# Predicted Recognition of a Roseburia Family 2 Glycosyltransferase by a Helical Minibinder

The target is a glycosyltransferase family 2 protein from Roseburia, possibly one domain of it: MSEKVSVIVSVHNVAPFVAKCIESIGNQEYQNLEIILIDDGSTDNSGEICDVFAKKDNRIRVIHKRNAGVSAARNTGIEACTRDDICFVDGDDYVIPDYVRKLFLLQ

The starting minibinder, which serves as the first parent: QNYGKLSPKGMVKEMIKIAEKMRGATFEESRKALREAMEFFRAQGREELRERAKRILEFLEKGEITPKEAELLAWVLAYKLKKAFRQ

Folding the sequences together gives this model.
Amino acid sequence: MSEKVSVIVSVHNVAPFVAKCIESIGNQEYQNLEIILIDDGSTDNSGEICDVFAKKDNRIRVIHKRNAGVSAARNTGIEACTRDDICFVDGDDYVIPDYVRKLFLLQ
Amino acid sequence: QNYGKLSPKGMVKEMIKIAEKMRGATFEESRKALREAMEFFRAQGREELRERAKRILEFLEKGEITPKEAELLAWVLAYKLKKAFRQ
């Protein structure tokens, strides 16, 4: 499978963690990614950190929205995505190098 | 309490409710929610999605995924359902 995979990241007030999260997604073994960072109304530096990464990696898009909770953030990512294959990641977590390939690309 | 087939929007909403139950869930709560998803897809005539829910449950029971990962995969099922309707 060589199709582009959308990775939706829900981000809200996770500044201490979000850089490692984004790095773990950007460094996946499966590199053909669209990375959608949903900043759910963060009041810390989370949103700015997302913007810095988007400038460094053209696979990354950031959507800033009013805080409405993780389900709303995930739904925003779903509406922004048109790819067949999709993965979700919480912005306070990080993923192993083969996360996209093994657990979500198998459909 | 089970109705006949729901509308496309109704099915997506119900699958999201199941996925929301899995947020912060214990191992046993996650298993129960995945069985609910399986029964939901069976009742809606969506055997392909039922089989996907079954595989998630099997991975969880084998310890190959965590309850948190199972929650995220349940959200993928909601997306697959929504995509099947092109809405």

Every structure and every outcome described here is computed; none has been measured.

1. The first mutant combines Glu20 to Gln, in helix 1, with Arg52 to Leu, in helix 3. The calculation neither favors nor disfavors the pair, and the parent is kept. Glu20 hydrogen-bonds to target Ser71 and rests against it, and Gln20 does both as well. Arg52 only grazes target Gln107, whereas Leu52 lies against Leu106 and Gln107. The likely reason for so small a change at position 20 is that glutamine, though uncharged, is still polar and about as long as glutamate.

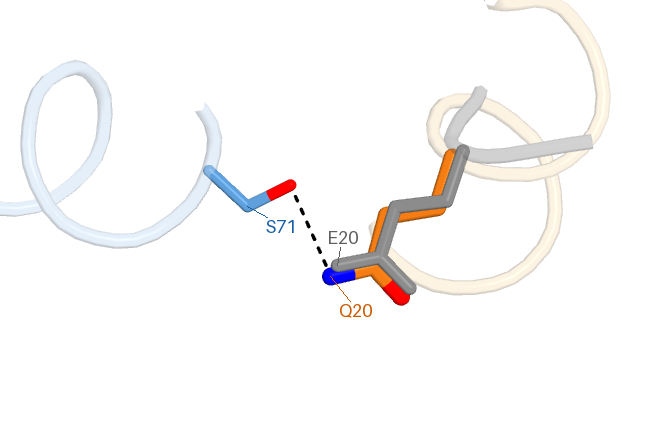
Glu20 to Gln beside target Ser71, with the old side chain in gray, the new one in orange and the target residue in blue. Throughout, dashed lines are the polar contacts of just the one model drawn; the discussion ignores those that don't recur across predictions.

2. The next mutant carries Ile16 to Met, in helix 1, and Lys82 to Arg, in helix 4. It is disfavored by the calculation, so the parent stays. Lys82 pairs its charge with target Glu79 and lies against Ile78. Arg82 keeps both contacts and adds a hydrogen bond to Asn75, while residue 16 touches Asn75 only lightly before and after. Glu20 loses its packing against Ser71. These contacts do not explain the result: on paper, the arginine has gained.

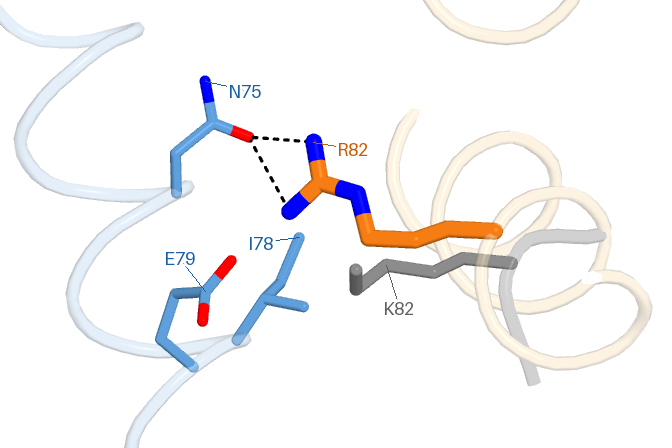
Lys82 to Arg, with target Asn75, Ile78 and Glu79.

3. Here Phe59 to Tyr, in helix 3, is joined by Leu72 to His, in helix 4. The predicted effect is positive, and both substitutions pass into the new parent. Phe59 has no steady contact with the target, while Tyr59 rests against Leu106. Leu72 covers target Phe88; His72 still does, and its side chain also hydrogen-bonds to the backbone of Phe88 and to Tyr99. A plausible reason is that histidine is both aromatic and polar, so it can keep the apolar contact and add hydrogen bonds that leucine cannot make. The share owed to each substitution remains unknown.

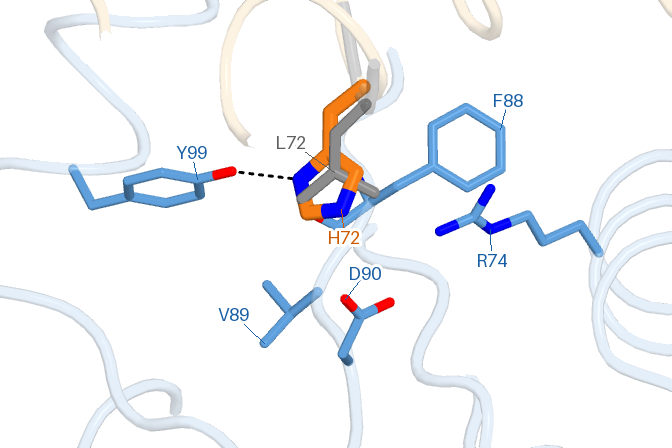
Leu72 to His, with target Arg74, Phe88, Val89, Asp90 and Tyr99.

4. Arg52 to Asn and Tyr59 to Trp, both in helix 3, make up this mutant. The predicted effect is negative, and the parent is retained. Trp59 stays against target Leu106, as Tyr59 does, but Asn52 gives up the light touch of Arg52 on Gln107. In helix 4, Leu73 leaves Leu106, and Lys80 loses its hydrogen bond to the backbone of Asp84 and its salt bridge with Asp85. The contacts do not show which substitution is responsible.

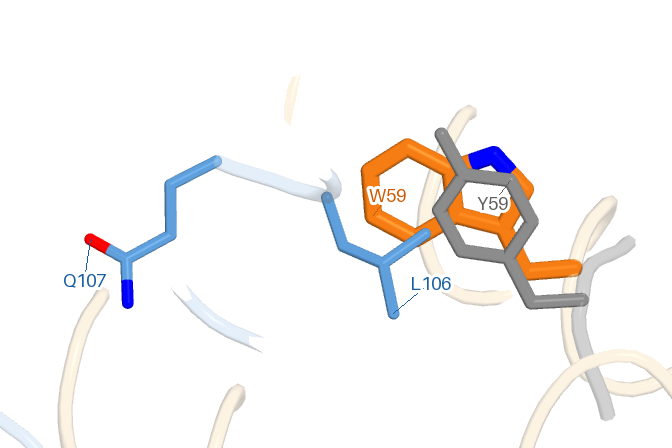
Tyr59 to Trp, with target Leu106 and Gln107.

5. This mutant pairs Glu20 to Pro, in helix 1, with Tyr59 to Phe, in helix 3. It is strongly disfavored by the calculation, and the parent does not change. Pro20 loses the hydrogen bond to target Ser71 and keeps only a slight touch. Phe59 still lies against Leu106, and Arg86 gains a salt bridge with Glu79. Proline commonly disrupts helices, which may account for much of the drop, though the loss of the tyrosine hydroxyl is not tested separately.

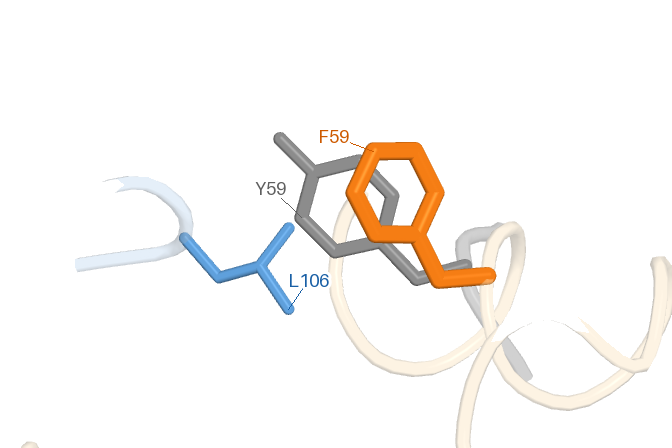
Tyr59 to Phe, with target Leu106.

6. Arg35 to Lys, in helix 2, comes together with Glu64 to Ile, in a loop. The calculation sees no clear difference, and the parent is kept. Residue 35 has no steady target contact in either form. Residue 64 hydrogen-bonds to target Lys102 through its own backbone, and Ile64 preserves that bond. This probably explains the tolerance, since the bond does not depend on the side chain. Leu73 does lose its contact with Leu106.

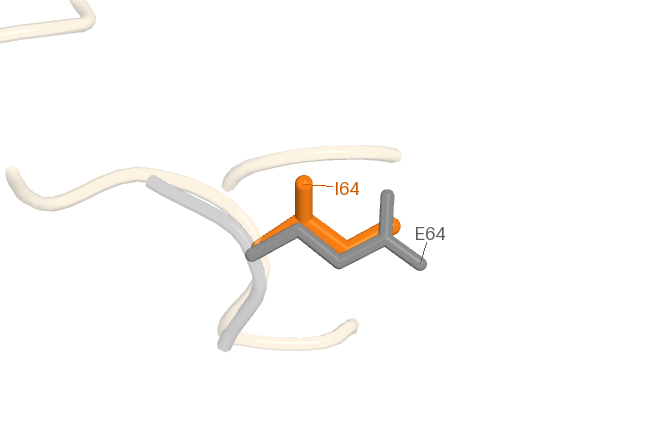
Glu64 to Ile in the binder loop, with no target residue close enough to be drawn.

7. In this mutant, Arg55 to Glu, in helix 3, accompanies Tyr79 to Phe, in helix 4. The predicted effect is close to neutral, and the parent remains. Residue 55 has no steady target contact despite its reversed charge. Tyr79 sits among target Ile78, Cys81, Asp84 and Ile86, and its side chain hydrogen-bonds to the backbone of Arg83. Phe79 keeps the packing but, lacking a hydroxyl, loses the hydrogen bond. The ring's packing may matter more here than that bond.

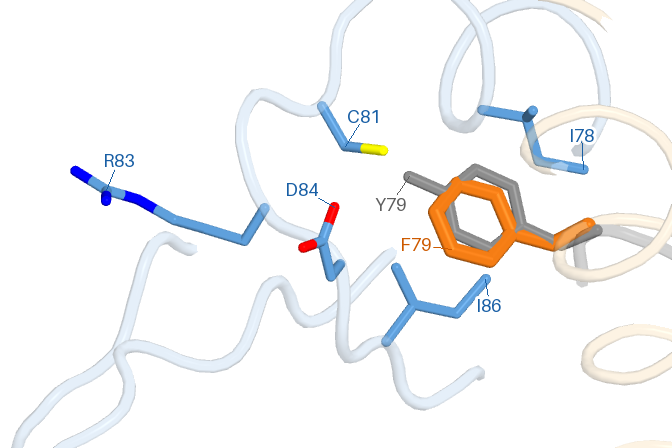
Tyr79 to Phe, with target Ile78, Cys81, Arg83, Asp84 and Ile86.

8. The substitutions are now Glu20 to Ile, in helix 1, and Leu73 to Tyr, in helix 4. The pair is strongly disfavored by the calculation, leaving the parent in place. Ile20 still rests against target Ser71 but cannot hydrogen-bond to it through its side chain. Tyr73 keeps the contacts of Leu73 with Leu103 and Leu106, while the backbone hydrogen bond from Glu64 to Lys102 disappears. Losing a polar group opposite serine is one likely contributor; the effect of the larger Tyr73 cannot be separated from it.

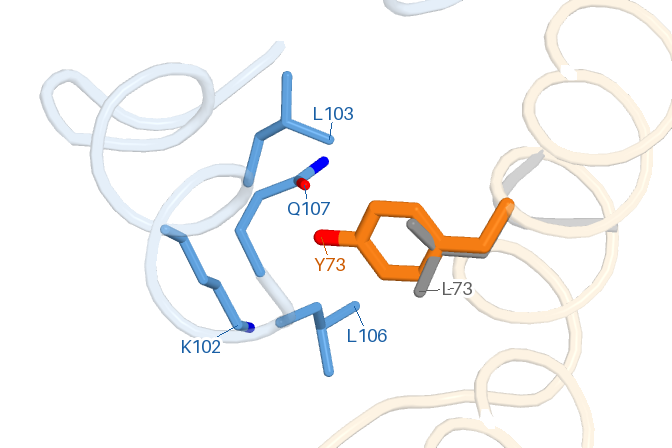
Leu73 to Tyr, with target Lys102, Leu103, Leu106 and Gln107.

9. Arg52 to Tyr, in helix 3, is tried with Ile65 to Pro, in a loop. The predicted effect is negative and large, and the parent stands. Tyr52 gains firmer contact with target Gln107. Ile65 lightly touches Lys102 and Leu106, and Pro65 only Leu106. Glu69 newly reaches Leu103, but Lys80 loses its contacts with Asp84 and Asp85. Proline restricts the backbone, which may be costly at position 65, although the contacts do not prove it.

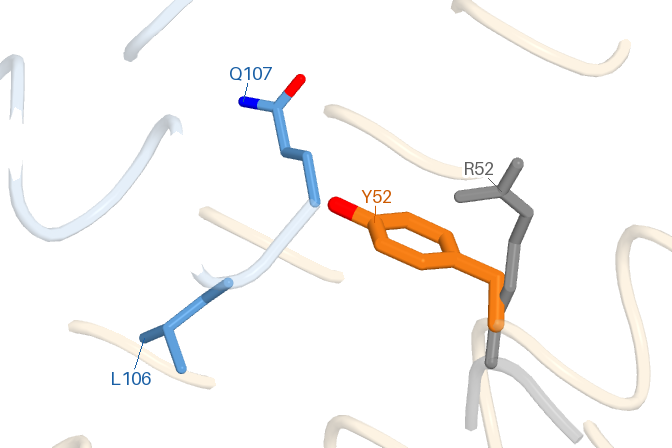
Arg52 to Tyr, with target Leu106 and Gln107.

10. This mutant has Ile16 to Val, in helix 1, and Ile65 to Asn, in a loop. The calculation disfavors it, and the parent is unchanged. Val16 grazes target Asn75 just as Ile16 does, and Asn65 keeps the light touches of Ile65 on Lys102 and Leu106. With the listed contacts intact, the interface offers no explanation. Both substitutions do remove hydrophobic bulk, which may matter within the binder itself.

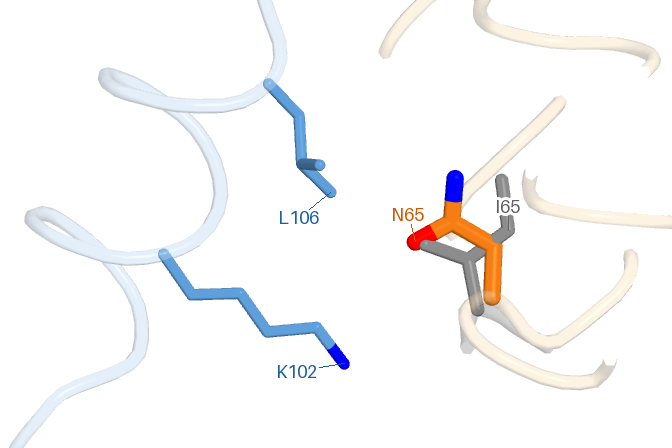
Ile65 to Asn, with target Lys102 and Leu106.

11. Glu20 to Ser, in helix 1, is combined with Arg86 to Val, near the end of helix 4. The predicted effect is negative, so the parent is retained. Ser20 keeps the hydrogen bond to target Ser71 but not the packing, as might be expected of a shorter side chain. Residue 86 has no steady target contact in either form, and Trp75 loses its contact with Asn75. Neither substitution can be blamed alone.

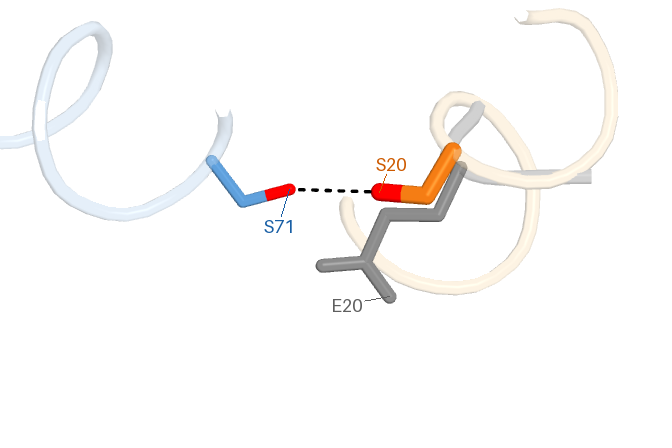
Glu20 to Ser, with target Ser71.

12. Val76 to Met and Tyr79 to Ile sit close together in helix 4. The pair is disfavored by the calculation, and the parent stays. Met76 leaves target Ile86 but reaches Cys87, Leu103 and Phe104, while keeping Phe88 and Gln107. Ile79 keeps Ile78 and Ile86 and gains Phe88, yet loses Cys81, Asp84 and the hydrogen bond to the backbone of Arg83. Isoleucine has no aromatic ring to cover the same surface, a likely part of the cost. Lys80 also loses its contacts with Asp84 and Asp85.

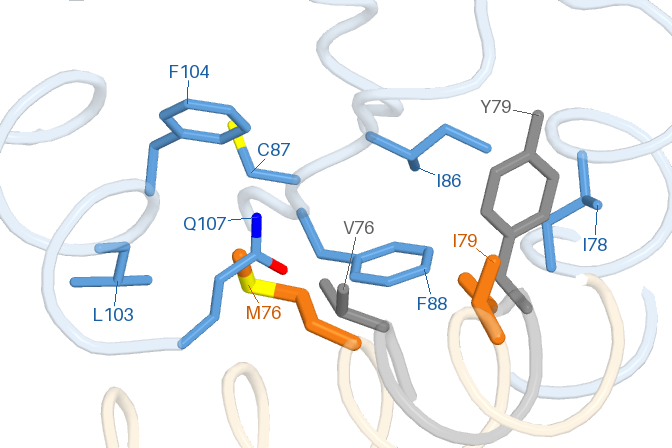
Val76 to Met and Tyr79 to Ile, with target Ile78, Ile86, Cys87, Phe88, Leu103, Phe104 and Gln107.

13. Ala78 to Val and Tyr79 to Phe are neighbors in helix 4. The mutant is favored by the calculation, and both substitutions are carried into the new parent. Val78 lightly touches target Asn75 and Ile78, where Ala78 has no steady contact. Phe79 keeps the packing of Tyr79 without its hydrogen bond. Glu69 gains contact with Leu103 and Lys82 a hydrogen bond to Asn75, whereas Lys80 loses its bonds to Asp84 and Asp85. Since Phe79 looked neutral beside Glu55, the larger Val78 may contribute, but it is never tested alone.

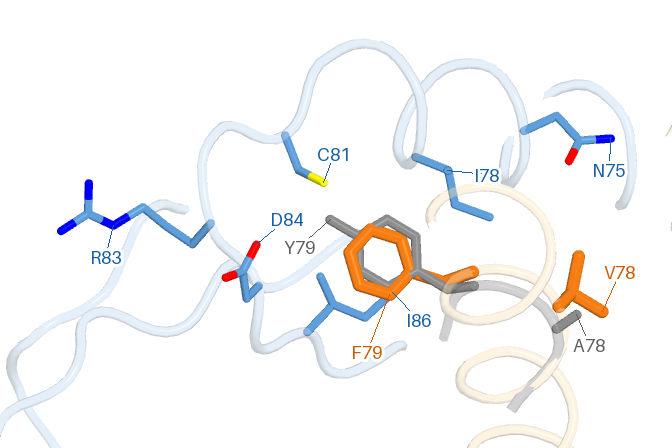
Ala78 to Val and Tyr79 to Phe, with target Asn75, Ile78, Cys81, Arg83, Asp84 and Ile86.

14. The next pair is Glu20 to Tyr, in helix 1, and Tyr59 to Met, in helix 3. The predicted effect is negative, and the parent holds. Tyr20 loses the hydrogen bond to target Ser71 and only skims Val70 and Ser71. Met59 still lies against Leu106. Lys82 gains contact with Ile78, while Trp75 loses Asn75. The bulk of Tyr20 may suit this spot poorly, but Met59 could share the blame.

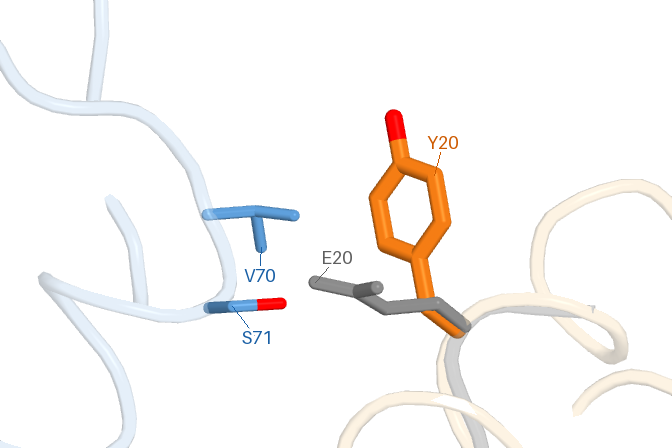
Glu20 to Tyr, with target Val70 and Ser71.

15. His72 to Lys and Phe79 to His both fall in helix 4. The calculation finds little to choose between mutant and parent, and the parent is kept. Lys72 still lies against target Phe88 and Val89; it trades the hydrogen bonds of His72 for a salt bridge with Asp90, but sits near the like charge of Arg74. His79 loses Cys81 and Asp84 as packing partners and gains hydrogen bonds to the backbones of Arg83 and Asp84. Gains and losses of polar contact may roughly cancel.

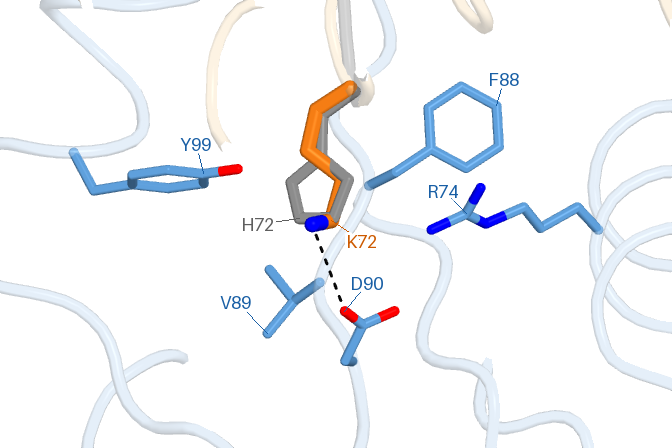
His72 to Lys, with target Arg74, Phe88, Val89, Asp90 and Tyr99.

16. Glu69 to Gln and Trp75 to Ile are both in helix 4. The mutant is strongly disfavored by the calculation, and the parent is retained. Glu69 forms a salt bridge with target Lys102 and touches Leu103; Trp75 covers Ser71, Arg74, Asn75, Ile78 and Phe88. For the mutant, the placement of the binder is too uncertain for its contacts to be read. Glutamine cannot supply the charge, nor isoleucine the broad aromatic surface, so either loss may contribute.

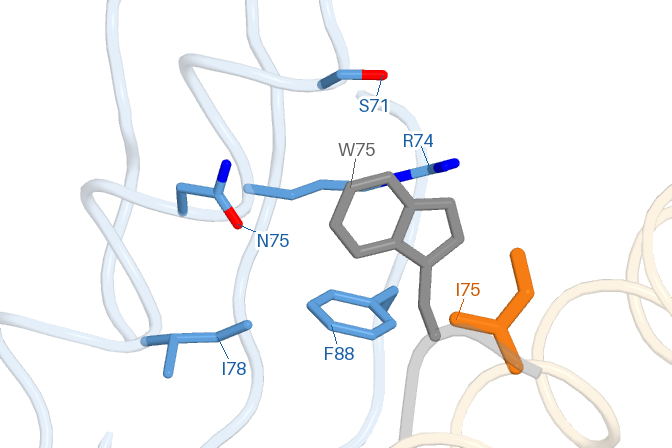
Trp75 to Ile, with target Ser71, Arg74, Asn75, Ile78 and Phe88.

The best design is therefore the parent that carries Tyr59, His72, Val78 and Phe79, and its predicted gain over the starting minibinder is large: QNYGKLSPKGMVKEMIKIAEKMRGATFEESRKALREAMEFFRAQGREELRERAKRILEYLEKGEITPKEAEHLAWVLVFKLKKAFRQ

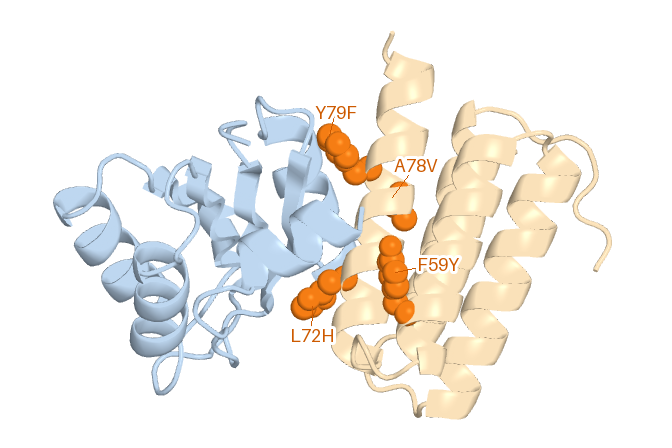
The whole final complex, with the target in pale blue, the binder in pale orange and the side chains at 59, 72, 78 and 79 as orange spheres.

**What this target wants from a binder**

The predictions favor a binder whose helix 4 carries most of the interface. Its center calls for broad, largely apolar side chains: Trp75 over target Ser71, Arg74, Asn75, Ile78 and Phe88, and an aromatic residue at 79 against Ile78 and Ile86. Phenylalanine serves at 79, and histidine looks tolerable; isoleucine does worse, though alongside Met76. Position 72 suits a side chain that covers Phe88 and also offers polarity, as histidine does, with lysine a possible alternative.

Around this center, charges should complement the target's: acidic at 69 and 71, facing Lys102 and Arg74, and basic at 68, 82 and 83, facing Asp93, Glu79 and Asp84. At position 20, a polar side chain of glutamate's length suits Ser71. Proline, isoleucine, serine and tyrosine all appear in disfavored mutants there, though never alone. Tyr59 is the safest choice against Leu106, since tryptophan, phenylalanine and methionine fare worse in combination despite keeping that contact.

It seems wise to avoid proline in helix 1 or at loop position 65, and to leave Ile16 and Ile65 alone. Above all, a new contact is not proof of a better design: several disfavored mutants gain them.